Antibody Fv mutations against dehydrogenase/reductase 4

The target is dehydrogenase/reductase 4 from Bilateria: MWGKLRKLHGGIDILVSNAAVNPFFGNLMDVTEEVWDKILDINVKATALMTKAVVPEMEKRGGGSVVIVASIAAYTPFPGLGPYNVSKTALLGLGKNLAIELAHSNIRVNCLAPGIIKTNFSQVLWMDKAREETLKEAMRIRRLGTPEDCAGIVSFLCSEDASYITGETVTVAGGAPSRL

The starting Fv, numbered sequentially along each chain: VH: EVQLQQSGPELVQPGASVKISCKTSGYDFTKLNIHWVKQSHGKSLEWIGGITIKLDYKSYKQSFKDKATLTVDKSSSTAYMELNSLTSEDSAVYYCATNLLFYWGQGTLVTVSA VL: DILLTQSPAILSVSPGERVSFSCRASQSLGGFLHWFQQRINGSPRLLIEYVSLSVSGIPSRFSGSGSGTDFTLTINSVESEDIADYYCQQNNRLPLTFGSGTKLEIK

The predicted pose of the binder on its target:
């Protein structure tokens, strides 16, 4: 999970990192009000407030592009991550709403839904060939993703080549189930 | 690679308190869950409680709610467990562990002597 | 609390034999069952997570299976280094719980 705020092509990109935080239990009915509040605050409210903070600068420049980082978990929930899964689904709705409201300010808003991404820390998950093959088979993918698999689509969504794209969600998951 | 280094053995008197440290390295401490586990001699493992550091969320097994206090120091990437009002039944090896890839500390022997 | 019952308490086998460890839960775990090895004087070591998923650095002779309330850890050809206690552990419901353990002995 990664997140950052950066400016591309004269606009401001909002990349919100959702903590991959597992409370050490799987049953959604055991999730406390405190855990619910914290996950929704970090993932959903923080994203909305960060977008609110940058809109005036985008309007001053005549437009901009916002990319909200959700997750394939918004479509295919990960077991044991109930509040996280819900928060990622909520980000899809947030993105669509912002796209509608910010359209006449020439601000486009899109979501990215990454799948499983190889990182230096996640090496332990894929250093064992048997484990990596199991993950790929379960997710129905040919390979795990890399950070570079996401970087190109973010750059594209922020560019003028995506000028007619707003309110959309793009999955970057190697063919992993994302709908239906 | 995540590593957890625990403080050394403790020999204490009944009624005293002890504070065990668990220093982490090799990963962003704020993204860890830190759990504490008790193992009495010849017995199975017993979960004491855990902290989800990013959420500032703590959970305890009911039998340990009045016995153990879990804290963290983010600046030193160190988790702590304090055990109070020690009795001979608290003599055990205590482990810290993380939820990511299930890394374990080396254990801390606590001996409560008469 | 979810009770995990491991059987048998002691397994005594010869090198090269296939051995299976049983873990039975008092209620469905939804796939939140993990296996640990603990050698004498050692810390627990994760062998299998989420019932059947391989863990990096663990020999391929270890495998897991099961569903619902019945779970099995298998070593398909036991080696002398496998002498240890084996525990199942669940994280479906709080509090987290461990099984009573099965001791593996080599004849």
């Amino acid at each position: 999970m990664w997140g950052k705020l950066r400016k591309l092509h004269g606009g401001i990109d909002i990349l919100v990192s959702n903590a991959a935080v597992n409370p050490f239990f799987g049953n959604l009915m055991d999730v406390t009000e405190e855990v619910w509040d914290k996950i929704l605050d970090i993932n959903v409210k923080a994203t909305a407030l960060m977008t609110k903070a940058v809109v005036p600068e985008m309007e001053k420049r005549g437009g901009g592009s916002v990319v909200i980082v959700a997750s394939i978990a918004a479509y295919t929930p990960f077991p044991g991550l109930g509040p996280y899964n819900v928060s990622k689904t909520a980000l899809l709705g947030l993105g669509k709403n912002l796209a509608i409201e910010l359209a006449h300010s020439n601000i486009r808003v899109n979501c990215l839904a990454p799948g499983i991404i190889k990182t230096n820390f996640s090496q332990v998950l894929w250093m064992d060939k048997a484990r990596e093959e199991t993950l790929k088979e379960a997710m129905r993918i040919r390979r795990l993703g890399t950070p570079e698999d996401c970087a190109g689509i973010v750059s594209f969504l922020c560019s003028e080549d995506a000028s007619y794209i707003t309110g959309e969600t793009v999955t970057v998951a190697g063919g992993a189930p994302s709908r239906l | 690679e995540v590593q957890l280094q625990q403080s050394g053995p403790e020999l204490v008197q009944p009624g005293a308190s002890v504070k065990i440290s668990c220093k982490t390295s090799g990963y962003d401490f704020t993204k860890l869950n830190i759990h504490w586990v008790k193992q009495s001699h010849g017995k199975s493992l017993e979960w004491i409680g855990g902290i989800t550091i990013k959420l500032d969320y703590k959970s305890y097994k009911q039998s340990f709610k009045d016995k153990a206090t879990l804290t963290v120091d983010k600046s030193s990437s160190t988790a702590y467990m304090e055990l109070n009002s020690l009795t001979s039944e608290d003599s055990a090896v205590y482990y810290c562990a993380t939820n990511l890839l299930f890394y374990w500390g080396q254990g801390t022997l606590v001996t409560v002597s008469a | 609390d979810i009770l995990l019952t491991q059987s048998p308490a002691i397994l005594s086998v010869s090198p090269g034999e296939r051995v299976s460890f049983s873990c039975r839960a008092s209620q469905s775990l939804g796939g939140f069952l993990h296996w640990f090895q603990q050698r004498i004087n050692g810390s627990p070591r994760l062998l299998i997570e989420y019932v059947s998923l391989s863990v990096s650095g663990i020999p391929s002779r270890f495998s897991g299976s099961g569903s619902g309330t019945d779970f099995t850890l298998t070593i398909n050809s036991v080696e002398s280094e496998d002498i240890a206690d084996y525990y199942c552990q669940q994280n479906n419901r709080l509090p987290l719980t461990f099984g009573s353990g099965t001791k593996l002995e080599i004849k």

All structures and effects here come from comparing computer predictions of the interface, not from measurement.

Does VH D56→I, in CDR-H2, help or hurt? The starting template has no reliable pose, so the aspartate's contacts are unknown.

Result: It hurts predicted binding. Replacing the acid with a hydrophobic group leaves the pose uncertain, with no contacts to explain the loss.

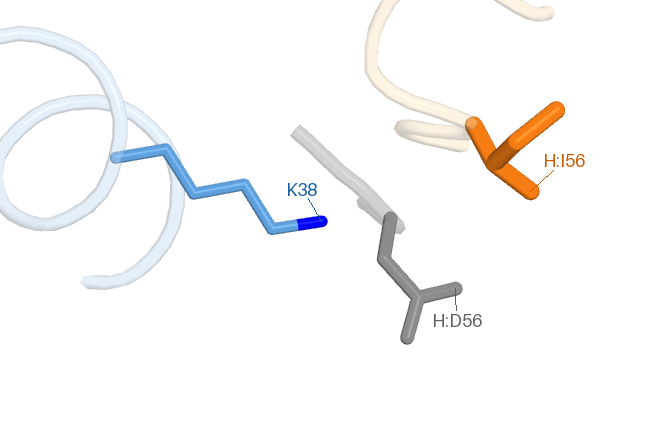
VH D56→I near target K38, with the old side chain gray, the new one orange and target residues blue. Each close-up shows one of several predicted models, with close polar atoms joined by dashes; the description keeps to bonds found in a majority of the models.

How does VL F32→Y compare with the template? It adds a hydroxyl to a CDR-L1 ring whose partners are also unknown.

Result: It falls short in predicted affinity. Neither design docks convincingly, so the cause is unclear.

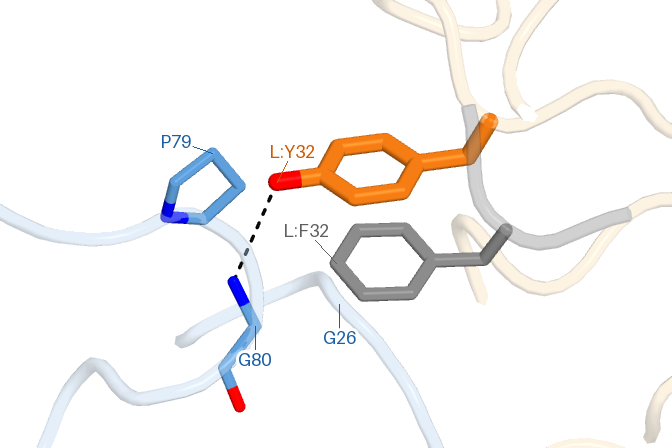
VL F32→Y near target G26, P79 and G80.

Is VH N99→T/VL L96→R a favourable change? These CDR-H3 and CDR-L3 residues have no established contacts.

Result: No, it is predicted to be unfavourable. The pose stays unresolved, and neither mutation can be singled out.

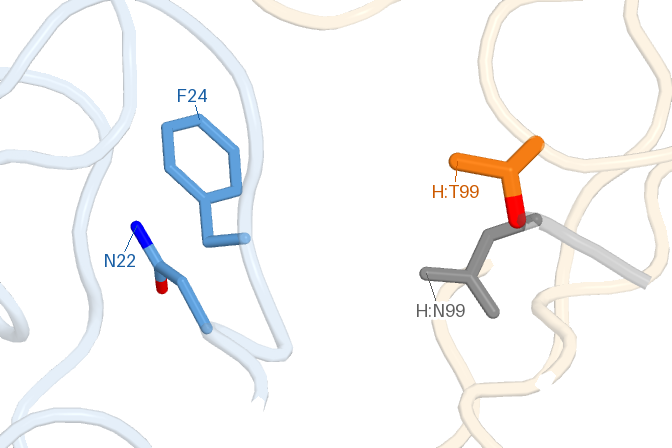
VH N99→T near target N22 and F24.

Does VH Y57→N help or hurt? It swaps a CDR-H2 aromatic, again without known partners, for a small amide.

Result: It helps predicted binding greatly, and this variant becomes the template. A credible pose appears, with VH N57 hydrogen bonding to target E34 and resting against V35. A compact polar group may fit this helix surface better than a bulky ring.

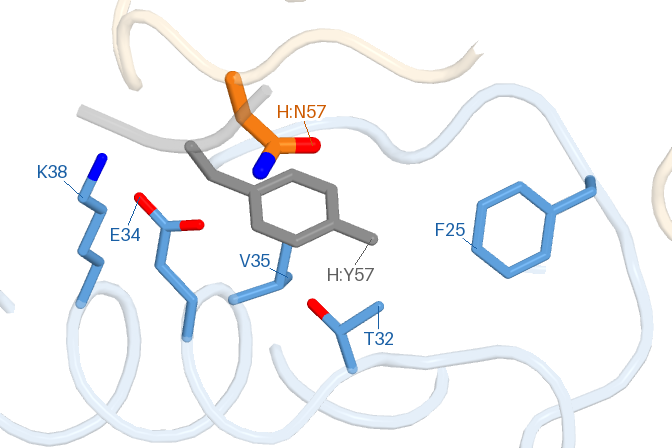
VH Y57→N among target F25, T32, E34, V35 and K38.

How does VH F102→L/VL F32→W compare with the template? VH F102, in CDR-H3, lies against target D128, and VL F32 against target G26, P79 and G80.

Result: It outperforms the template in predicted affinity, and both mutations are kept. VL W32 retains the old contacts and adds target F25, while VH L102 only grazes target D128 and R131. Elsewhere, the VH K31 backbone bonds to target N22, VH L100 meets target P23 and VL E49 packs against target R131, though VL L96 loses its packing on target F24. The broader indole may cover the hydrophobic loops better, but its share of the gain is not isolated.

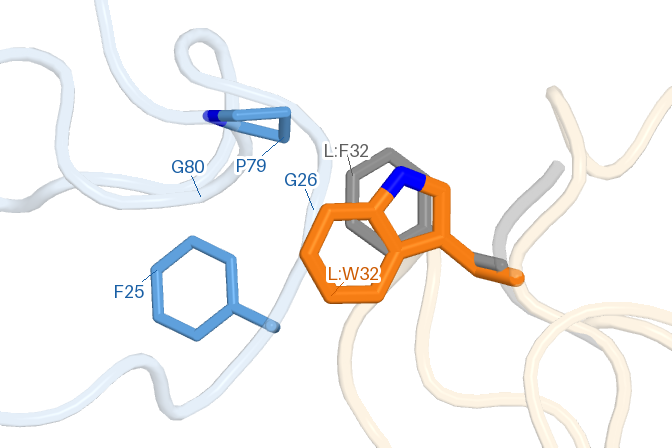
VL F32→W beside target F25, G26, P79 and G80.

Is VH T52→P/VL V55→D a favourable change? VH T52, in CDR-H2, brushes target F24, and VL V55, in CDR-L2, brushes target D128 and A130.

Result: No, it is predicted to be strongly unfavourable, and no reliable pose remains. Proline could distort CDR-H2, or the new aspartate could repel target D128.

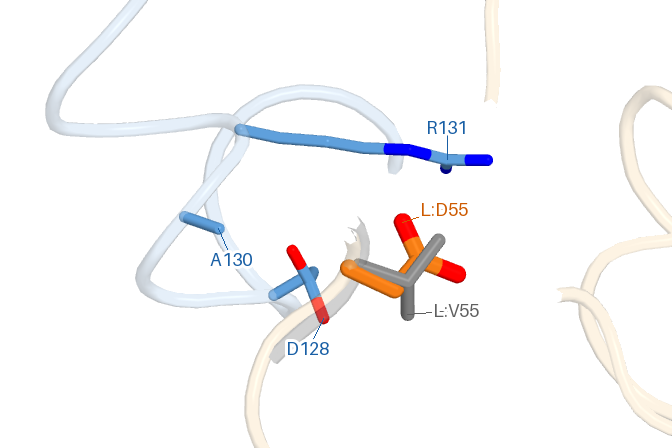
VL V55→D overlaid on the template's pose, near target D128, A130 and R131.

Does VH K54→Q help or hurt? This CDR-H2 lysine rests against target A19.

Result: It hurts predicted binding badly, and the docking becomes uncertain. Glutamine may offer too little nonpolar surface to replace the lysine's hydrocarbon stem, although that contact hardly explains so large a loss.

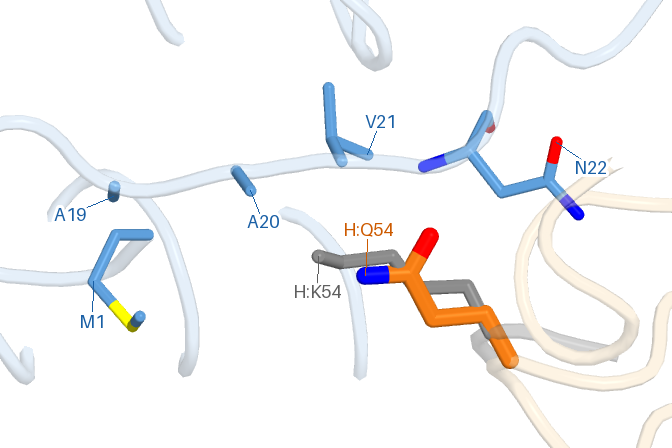
VH K54→Q near target A19, A20, V21 and N22.

How does VL E49→D compare with the template? This framework glutamate packs against target R131 and forms a salt bridge with it, while sitting near the like-charged D128.

Result: It falls short in predicted affinity. Aspartate keeps the salt bridge and avoids target D128, but loses the packing on R131. The VL S56 backbone also loses its hydrogen bond to target D128, and VH L100 shifts from target P23 to F24. Glutamate's extra methylene seems to matter as well as its charge.

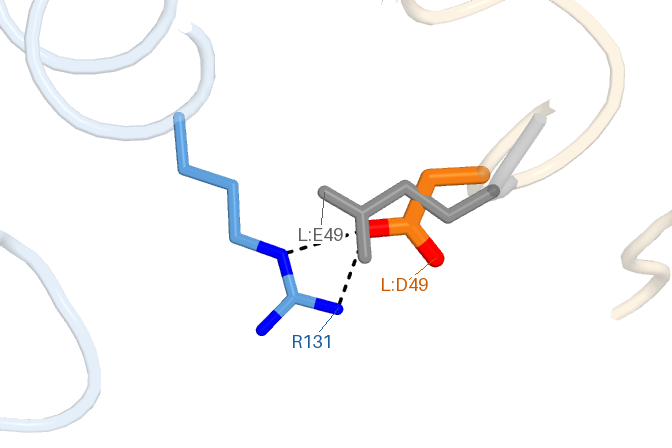
VL E49→D beside target R131.

Is VH Y27→E/VH N33→Y a favourable change? In CDR-H1, Y27 lies against target Q123 and M127, and N33 hydrogen bonds to the backbone of target N22.

Result: No, predicted binding is far weaker, with no dependable pose. Glutamate probably replaces the ring's packing poorly, and tyrosine may be too large to preserve the backbone bond. Either could be responsible.

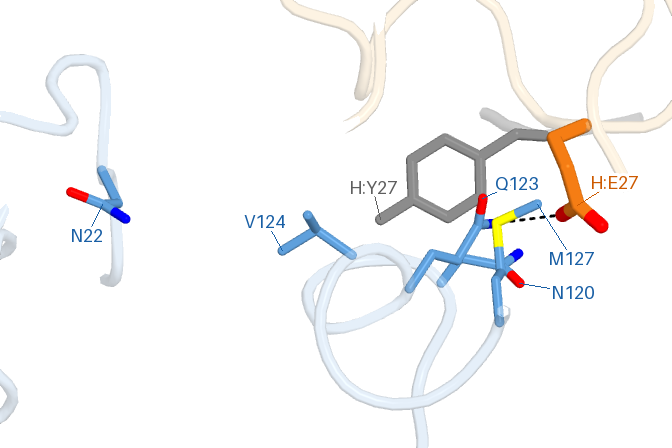
VH Y27→E near target N22, N120, Q123, V124 and M127.

Does VH N33→Q/VH L55→I help or hurt? VH N33 bonds to the target N22 backbone. VH L55, in CDR-H2, nestles against target V21, K38 and I39, and its backbone hydrogen bonds to K38.

Result: It hurts predicted binding severely, and the pose is no longer reliable. Both swaps are chemically mild, so shape is the likely issue: a longer amide could overshoot its partner, or the shifted branch could fit the hydrophobic patch poorly.

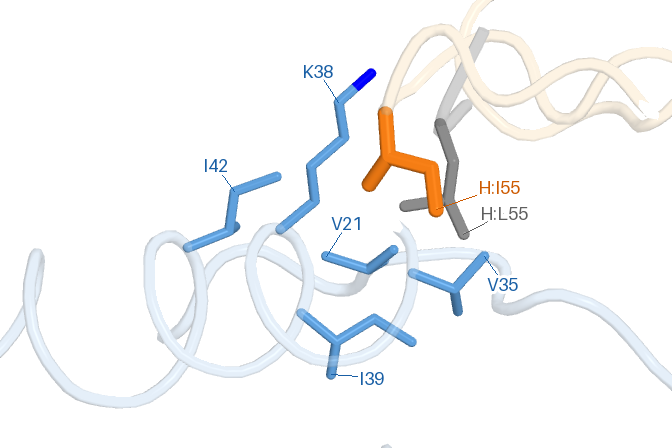
VH L55→I among target V21, V35, K38, I39 and I42.

How does VL L94→P/VL L96→V compare with the template? In CDR-L3, L94 contacts target F25 and D30 and makes a backbone hydrogen bond to D30, while L96 just reaches target F24.

Result: It falls far short in predicted affinity, without a trustworthy pose. Proline has no backbone NH to donate to target D30, a plausible cause, though the shorter valine may contribute.

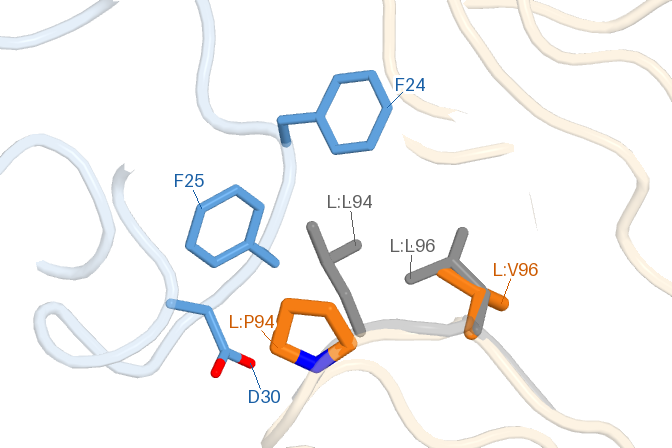
VL L94→P/VL L96→V overlaid on the template's pose, near target F24, F25 and D30.

Is VL N92→H a favourable change? This CDR-L3 asparagine hydrogen bonds to target G26 and N27, backbone to backbone.

Result: No, it is predicted to be very unfavourable, and the docking turns uncertain. Histidine could in principle make the same bonds, so its ring may instead crowd the site or alter the loop's shape.

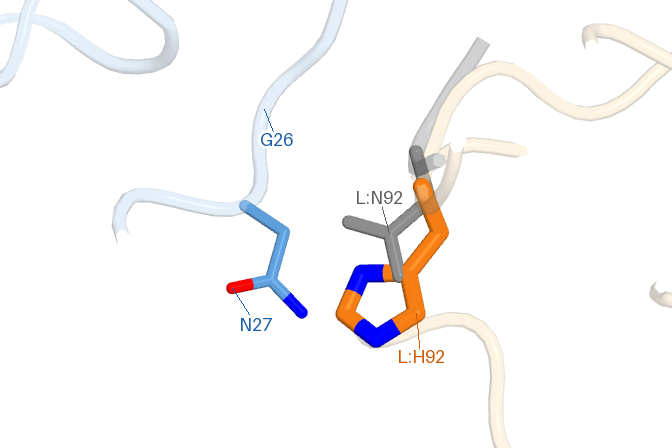
VL N92→H beside target G26 and N27.

Does VH Y27→K/VL N91→F help or hurt? VH Y27 contacts target Q123 and M127. VL N91, in CDR-L3, hydrogen bonds to the target F24 backbone, and its own backbone pairs with that of target G26.

Result: It hurts predicted binding greatly, leaving no credible pose. Phenylalanine cannot make the side-chain bond, and lysine lacks tyrosine's flat packing face. Both charged replacements of VH Y27 fare badly, but neither is tested alone.

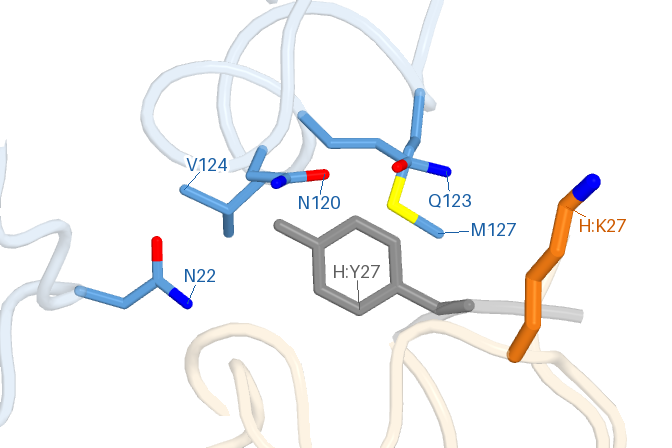
VH Y27→K overlaid on the template's pose, near target N22, N120, Q123, V124 and M127.

How does VH K31→Y/VL V55→L compare with the template? VH K31, in CDR-H1, touches target N120 and bonds through its backbone to target N22. VL V55 makes only glancing contact with target D128 and A130.

Result: It outperforms the template in predicted affinity, and both mutations are kept. VH Y31 gives up the backbone bond but packs against target N22, N120 and F121, and VL L55 reaches target R131. VH L100 moves from target P23 to F25 and V124, while VH Y103 loses target M127 and VL W32 loses target G26. Added packing probably outweighs the losses, though the credit cannot be divided between the mutations.

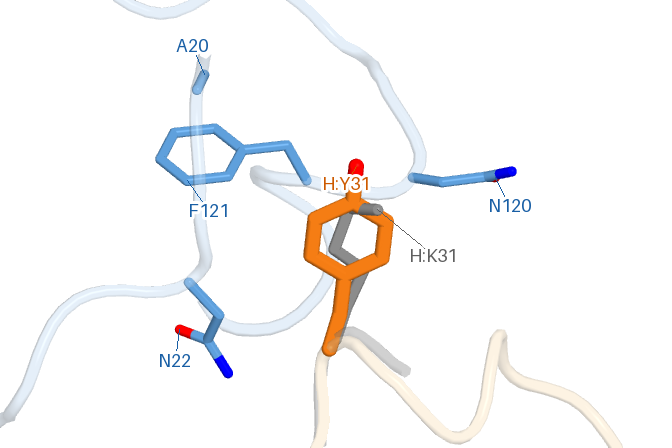
VH K31→Y near target A20, N22, N120 and F121.

Is VH K54→L a favourable change? In the current template, the lysine lies against target V21.

Result: It is predicted to be neutral, neither favourable nor harmful, so the template stays. Leucine keeps the target V21 contact, and VH T52 gains a hydrogen bond to the target P23 backbone. Together with the glutamine variant, made on an earlier template, this suggests that nonpolar surface matters more here than charge.

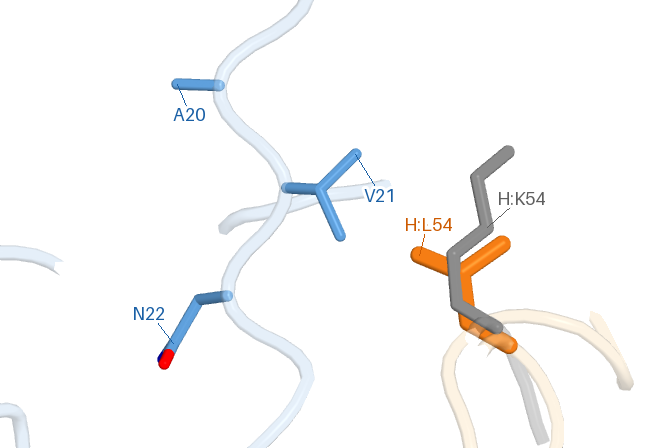
VH K54→L beside target A20, V21 and N22.

The best design overall carries VH K31→Y/VH Y57→N/VH F102→L/VL F32→W/VL V55→L. Its predicted binding is far better than the start's, although confidence in the modelled interface is only moderate.

Its sequence is: VH: EVQLQQSGPELVQPGASVKISCKTSGYDFTYLNIHWVKQSHGKSLEWIGGITIKLDNKSYKQSFKDKATLTVDKSSSTAYMELNSLTSEDSAVYYCATNLLLYWGQGTLVTVSA VL: DILLTQSPAILSVSPGERVSFSCRASQSLGGWLHWFQQRINGSPRLLIEYVSLSLSGIPSRFSGSGSGTDFTLTINSVESEDIADYYCQQNNRLPLTFGSGTKLEIK

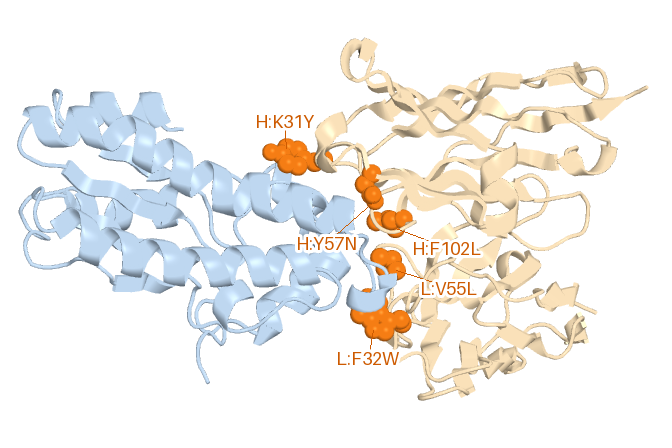
The final complex, with the target pale blue, the binder pale orange and side chains that differ from the start as orange spheres.

What does this target want from a binder? Along the target helix bearing V35, K38 and I39, the predictions favour a small amide at VH 57, the clearest single gain, beside leucine at VH 55 and backbone bonds from VH 55 and 56 to target K38. VH 54 appears to need a nonpolar stretch, from lysine or leucine, against target V21.

They also favour aromatics: tyrosines at VH 27 and 31 over the target's N120 to M127 stretch, and tryptophan at VL 32 against target F25 and P79, though each rests on paired mutations. Target R131 is best met by glutamate at VL 49, surrounded by VH N99 and leucines at VH 100, VH 102 and VL 55, with VL S56 bonding to target D128 nearby. CDR-L3 holds target N27 and D30 through backbone bonds from VL N92 and L94 and a salt bridge from VL R93 to D30.

The predictions argue against glutamine at VH 54, aspartate at VL 49 and histidine at VL 92. With less certainty, since these changes come in pairs, they discourage charge at VH 27, an acid at VL 55, proline at VH 52 or VL 94, and larger replacements for the asparagines at VH 33 and VL 91.